# Side-chain swaps in a nanobody designed against a MoaD family protein

The target is a MoaD family protein from Halanaerobiales, or possibly one domain of it. Its site consists of strands, neighbouring loops and a short stretch of helix.

Target sequence: MSVEVKFHSLFRINLKSRGHKYQIENEINVRELIDLLDSDYDDYFSKKLLDAGKISPGSIILLNGENVIHLDGLDTKIKDGDKVTLFPPSAGG

Starting nanobody (VHH) sequence: DVQLVESGGGLVQAGGSLRLSCAASGFTFSSSSMYWGRQAPGKGREWVSGINSDGSLTAYASSVKGRFTISRDNAKNTLYLQMNNLKPEDTALYYCAKLDVIEDDDGEYDLITYWGQGTQVTVSS

Folding the sequences together gives this model.
Amino acid sequence: MSVEVKFHSLFRINLKSRGHKYQIENEINVRELIDLLDSDYDDYFSKKLLDAGKISPGSIILLNGENVIHLDGLDTKIKDGDKVTLFPPSAGG
Amino acid sequence: DVQLVESGGGLVQAGGSLRLSCAASGFTFSSSSMYWGRQAPGKGREWVSGINSDGSLTAYASSVKGRFTISRDNAKNTLYLQMNNLKPEDTALYYCAKLDVIEDDDGEYDLITYWGQGTQVTVSS
């Protein structure tokens, strides 16, 4: 299974990366993808995106352009070829 | 044009309660996720709570969890924040917000945030 993860805003700047493509043997959900990212980035993504295991207010996780808060949140299933875009919490403006 | 108008702020003693309202117009409220943010004097703005379009998913900052409850009435185009057991550190200008996802010309996703003017909450010790 192939998943493209796109970093945006402060993630892009702080990690000096626009994202990463993952090859994954099993079907995963959004929570499990964050766990995978954490193993590569020293828990950076869960610390920014989650609060007590739940999506922090202002954190935006898009699955193919749709905010997962409109789906199943962290339990939203990821399929082959999906694009996941991550925005850290920012009260900009 | 997106318009967000907050109300229900005021002066309250510590331990007290307030209910904030946000009247929304200029967009399809029932299809949009909605958020509350706040800005204390001399500090940056922070997110407080969020709710999806039908109210089935909510999120809270750890500092307010268990004390604040976000809700919405889609028939009235109104977002609410019930604030219980208020503390002096909750003193802030509270903002209603709408976040839109847009796709730019390069096919990349980006965000636009619409803010209201805010309503002041002051908690005295």

Numbering is sequential along each chain and follows no antibody scheme. All structures and outcomes are computed predictions, and none has been confirmed by experiment.

In the starting design, the binder's CDR3 loop covers target strand residues I60, L62 and F87, while CDR2 meets target I69 in the helix. Binder framework residues R45, W47 and W115 gather around target A91. Each candidate is made from the best design so far and compared with it.

## V101I/Y109L

Binder V101 rests on target L62. Binder Y109 lies against target L62, N64 and G65, with hydrogen bonds to H8 and the N64 backbone. Per the model, binding moves downward after V101I/Y109L, and the starting design stays. The candidate has no reliable pose, but leucine lacks tyrosine's ring and hydroxyl, which may contribute.

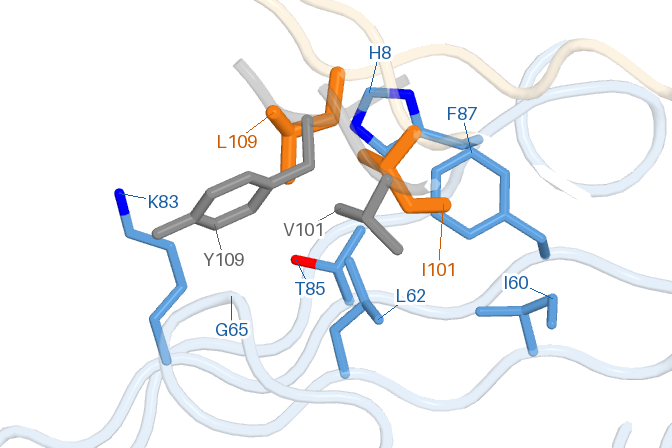
Y109L and V101I are shown near target H8, L62, G65 and F87, with old side chains gray, new ones orange and target residues blue. These views use one predicted model apiece and draw its polar contacts as dashes; the text counts only contacts that most of the models share.

## Y35V/L57F

Binder Y35, in CDR1, grazes target G58, I60, N67 and I69, and binder L57, in CDR2, sits against I69. For predicted binding, Y35V/L57F is beneficial, and both swaps are carried forward. F57 reaches target I55 as well as I69, V35 only brushes G58, and binder Y109 gains a hydrogen bond to the target G65 backbone. Broader hydrophobic coverage by the phenyl ring is a plausible cause, although neither swap is isolated.

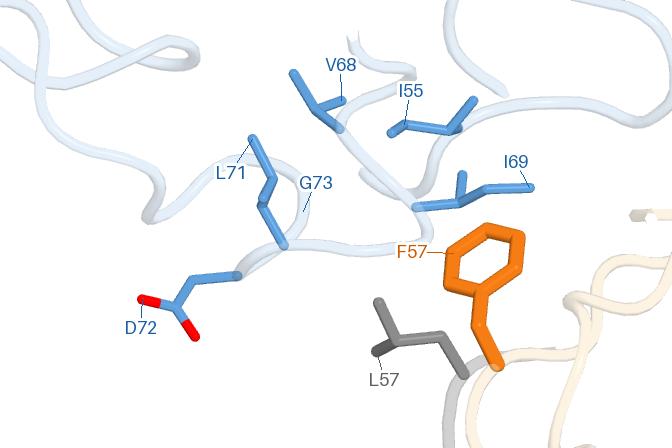
L57F is shown with target I55, V68, I69 and L71.

## S53D/Y109L

Binder S53, in CDR2, hydrogen bonds through its backbone to target H70, while binder Y109 now touches target K83 alongside its earlier partners. S53D/Y109L is predicted to weaken binding greatly and is dropped. No dependable pose emerges. Losing the tyrosine's packing may be costly, as may placing a charge beside the helix.

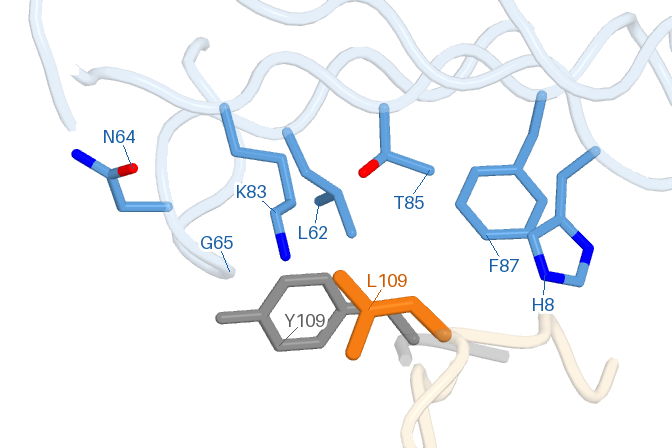
Y109L is shown with target H8, L62, N64, G65 and K83.

## S33I/Y109L

Binder S33, in CDR1, lightly touches target I69 and H70, and binder Y109 spans the patch around target L62. Adding S33I/Y109L should make binding much weaker, so neither swap is kept. The new contacts are uncertain. Y109L has now fared poorly with three different partners, which suggests, without proving, that the tyrosine matters.

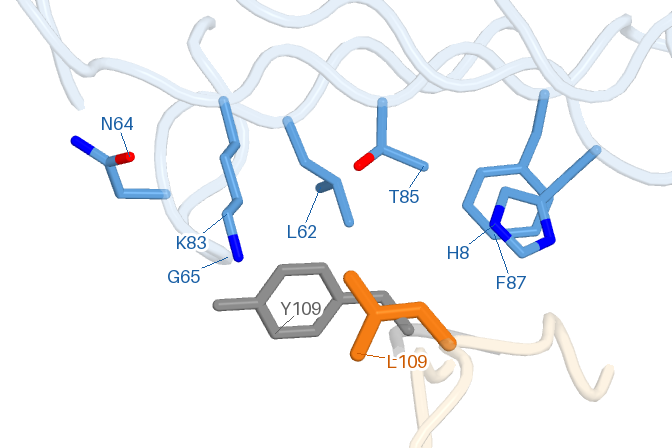
Y109L appears among target H8, L62, N64 and F87.

## V101Y/L111I

In CDR3, binder V101 contacts target L62, and binder L111 sits on target I60 and F87. Modelled binding moves sharply downward after V101Y/L111I, and the pair is discarded. The candidate cannot be placed with confidence. Isoleucine branches closer to the backbone than leucine and may fit this hydrophobic patch poorly, though the new tyrosine could also be responsible.

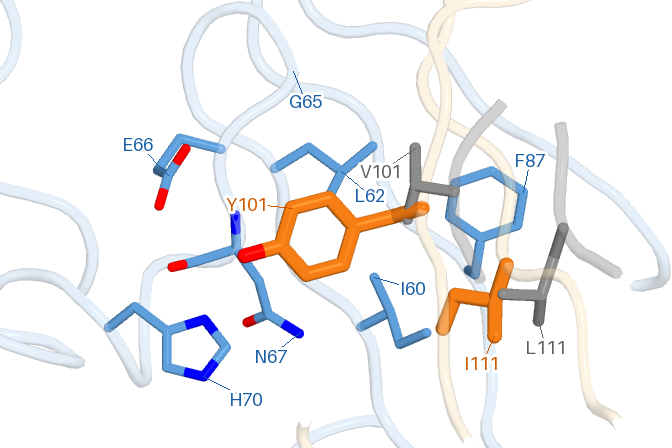
V101Y and L111I are laid onto the earlier design's pose, near target I60, L62 and F87.

## F57M/Y109D

Binder F57 covers target I55 and I69, while binder Y109 lies across target L62, N64, G65 and K83. F57M/Y109D is strongly detrimental to computed binding and is not kept. The pose is unresolved. Both swaps remove an aromatic ring, and burying a charged aspartate beside target L62 would probably be unfavorable.

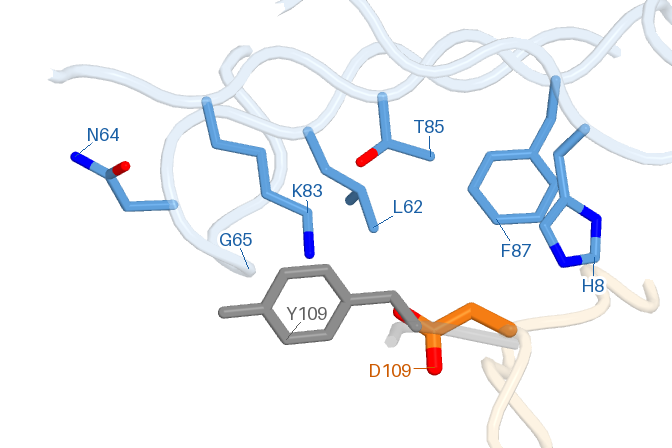
Y109D is shown with target H8, L62, N64, G65 and K83.

## F57W/L111R

Both original binder residues make hydrophobic contacts, F57 with target I55 and I69, and L111 with target I60 and F87. F57W/L111R is predicted to weaken binding greatly, and the best design so far stands. Without a trustworthy pose the cause is conjecture: arginine brings charge to a nonpolar patch, and tryptophan may be too bulky.

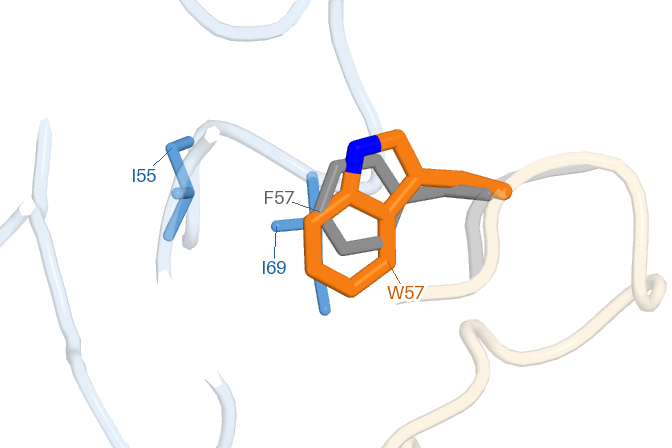
F57W is laid onto the earlier design's pose beside target I55 and I69.

## S33K

Binder S33 makes only glancing contact with target I69 and H70. Adding S33K should make binding much weaker, and serine stays. The prediction gives no clear pose, but here the loss belongs to a single swap. A long, positively charged side chain may be hard to accommodate against the helix, even where serine contributes little.

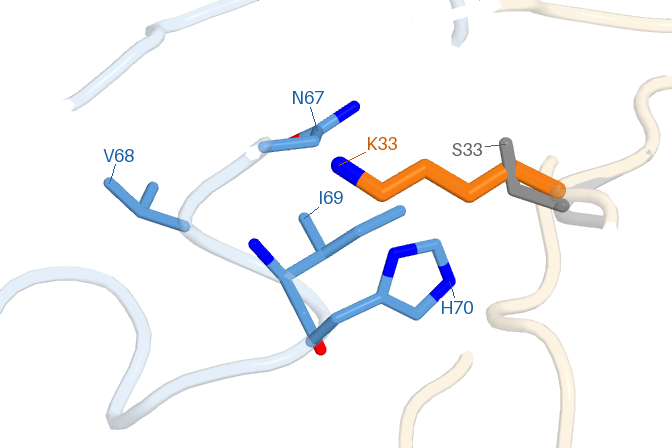
S33K is laid onto the earlier design's pose near target N67, V68, I69 and H70.

## G50I/L111F

Binder G50, in CDR2, just reaches target P57, and binder L111 rests on target I60 and F87. Per the model, binding falls steeply after G50I/L111F, so the pair is set aside. No contacts can be assigned reliably. Both swaps add bulk, and either could crowd the interface.

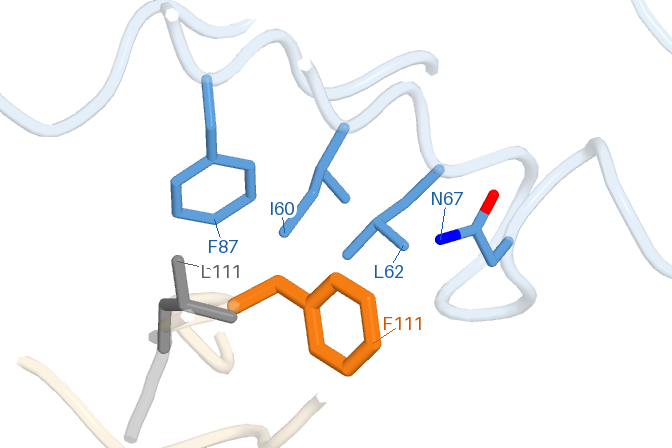
L111F is shown with target I60, L62, N67 and F87.

## S33H/V101F

Binder S33 skims target I69 and H70, and binder V101 touches target L62. As far as predicted binding goes, S33H/V101F is about neutral, and it is not carried forward. H33 hydrogen bonds to target N67 and leans on I69, while F101 keeps the L62 contact. Binder Y109, however, loses its packing and hydrogen bond with target N64. Larger residues can apparently fit at both positions, with gains and losses perhaps cancelling.

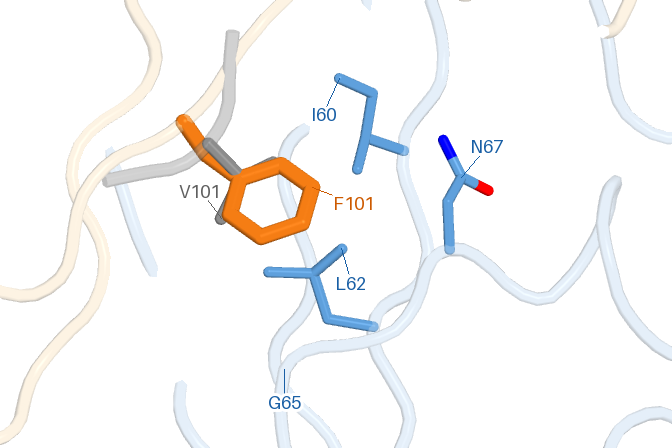
V101F is shown with target I60, L62, G65 and N67.

## D110W/L111M

Binder D110, in CDR3, grazes target F87, while its neighbour L111 presses on both I60 and F87. D110W/L111M is predicted to weaken binding substantially and is dropped. The binder's placement is uncertain. Tryptophan could distort the loop, or flexible methionine could fill the patch less well than leucine.

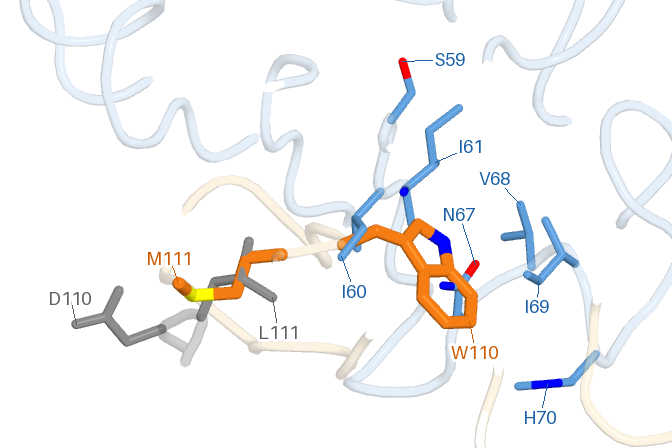
L111M and D110W are laid onto the earlier design's pose, with target I60, N67, I69 and H70.

## S53Q

Binder S53 reaches target H70 through a backbone hydrogen bond. Adding S53Q should make binding tighter, and this candidate becomes the best design so far. Q53 both hydrogen bonds to H70 and lies against it. Elsewhere, binder S33 settles onto H70, and binder K65 forms a salt bridge with target D51. Glutamine's longer, neutral, polar side chain probably suits the histidine, though the distant gain may also contribute.

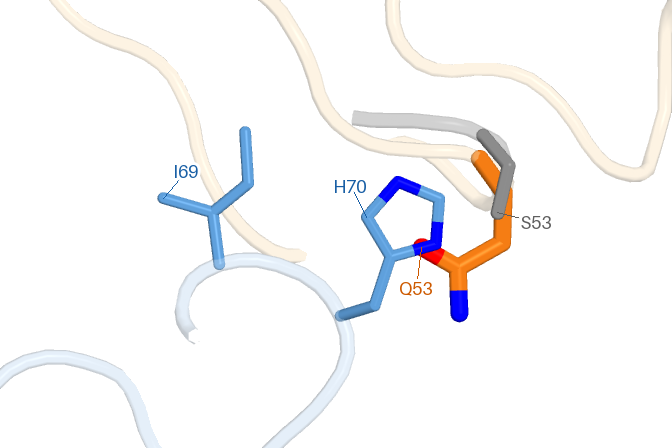
S53Q is shown with target I69 and H70.

## N52S/D110Y

Binder N52, in CDR2, touches target I69 and hydrogen bonds to its backbone, whereas binder D110 has marginal contact with target F87. Modelled binding moves far downward after N52S/D110Y, and neither swap is kept. No firm pose is obtained. Serine may be too short to preserve the hydrogen bond, and tyrosine may disturb CDR3.

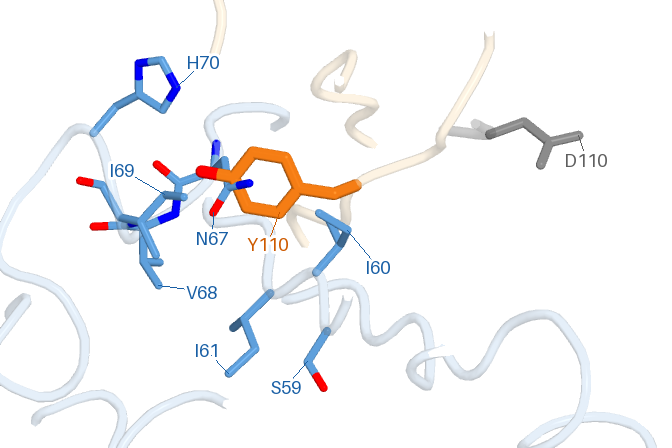
D110Y is laid onto the earlier design's pose, with target I60, N67, I69 and H70.

## S33I/N52G

Binder S33 now rests on target H70, next to where binder N52 holds target I69. S33I/N52G is highly detrimental to predicted binding and is discarded. The new contacts are unresolved. Glycine removes the amide that can bond to the target backbone, while branched isoleucine may fit awkwardly against the helix.

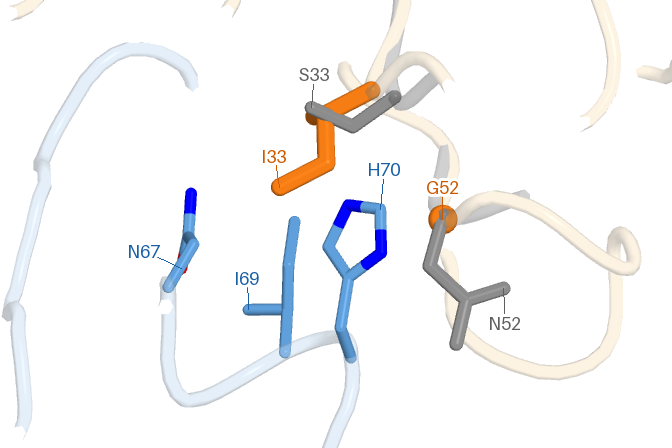
S33I and N52G are laid onto the earlier design's pose near target N67, I69 and H70.

## V35Y/L99I

Binder V35 brushes target G58, and binder L99, in CDR3, contacts G58 and I60. V35Y/L99I is predicted to strengthen binding, and both swaps are carried forward. The restored Y35 lightly touches target G58, I60, N67 and I69, I99 keeps only I60, and binder D110 gains contact with target H8. These small shifts do not clearly explain the gain or assign it to either swap.

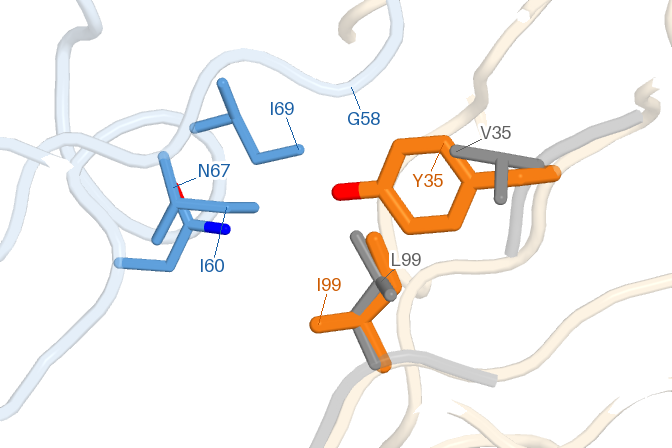
L99I and V35Y are shown with target G58, I60, N67 and I69.

## V101L/E108M

Binder V101 sits on target L62, and binder E108, also in CDR3, forms a salt bridge with target K6. Adding V101L/E108M should make binding much weaker, so the pair is dropped. L101 still meets L62, but M108 lies against target H8 and the salt bridge is gone. Binder G107 loses its backbone hydrogen bond to target K83, and binder Y109 lets go of target N64. The charge pair may help position the loop, although an effect of L101 cannot be excluded.

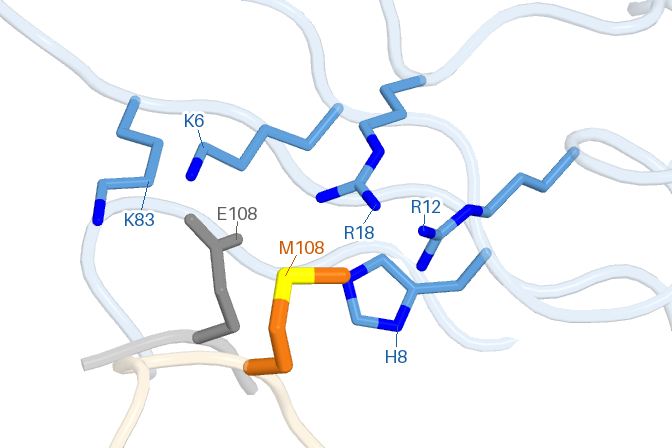
E108M is shown with target K6, H8, R12, R18 and K83.

## The resulting design and what the predictions favor

The best design overall carries S53Q/L57F/L99I, with position 35 back to tyrosine. It is predicted to bind far better than the start, and its modelled interface is moderately confident.

Final sequence: DVQLVESGGGLVQAGGSLRLSCAASGFTFSSSSMYWGRQAPGKGREWVSGINQDGSFTAYASSVKGRFTISRDNAKNTLYLQMNNLKPEDTALYYCAKIDVIEDDDGEYDLITYWGQGTQVTVSS

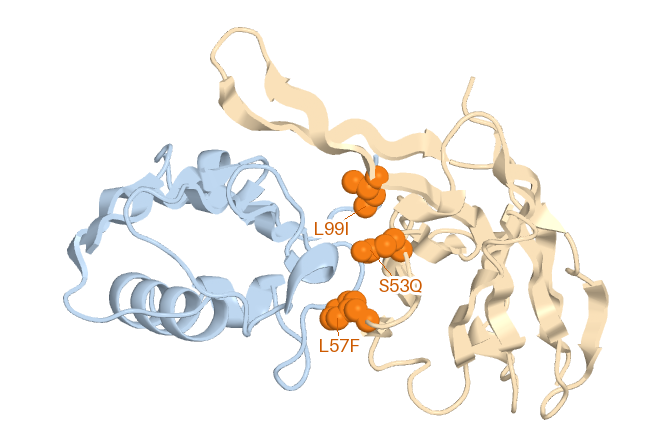
The whole final complex is shown with the target pale blue, the binder pale orange and the side chains that differ from the start as orange spheres.

Along the target's strands, the predictions favor aliphatic binder residues: I99 on target I60, V101 on L62, and L111 on I60 and F87. Beside them, they favor binder Y109, which combines broad packing with hydrogen bonds, and acidic E108 opposite target K6. Around the helix, they favor neutral amides, with binder N52 at the target I69 backbone and Q53 at H70, together with aromatic F57 across target I55 and I69. Only S53Q is a gain isolated by a single swap. The framework contacts around target A91 persist but are untested.

The predictions argue against lysine at binder position 33, although histidine there is tolerated alongside F101. Every candidate that replaces binder N52, F57, E108, Y109, D110 or L111 is also predicted to bind less well, even when the replacement is chemically similar. Those swaps all come in pairs, so individual blame is uncertain, but the repeated losses most strongly favor keeping Y109 and L111 and avoiding new charge against their hydrophobic partners.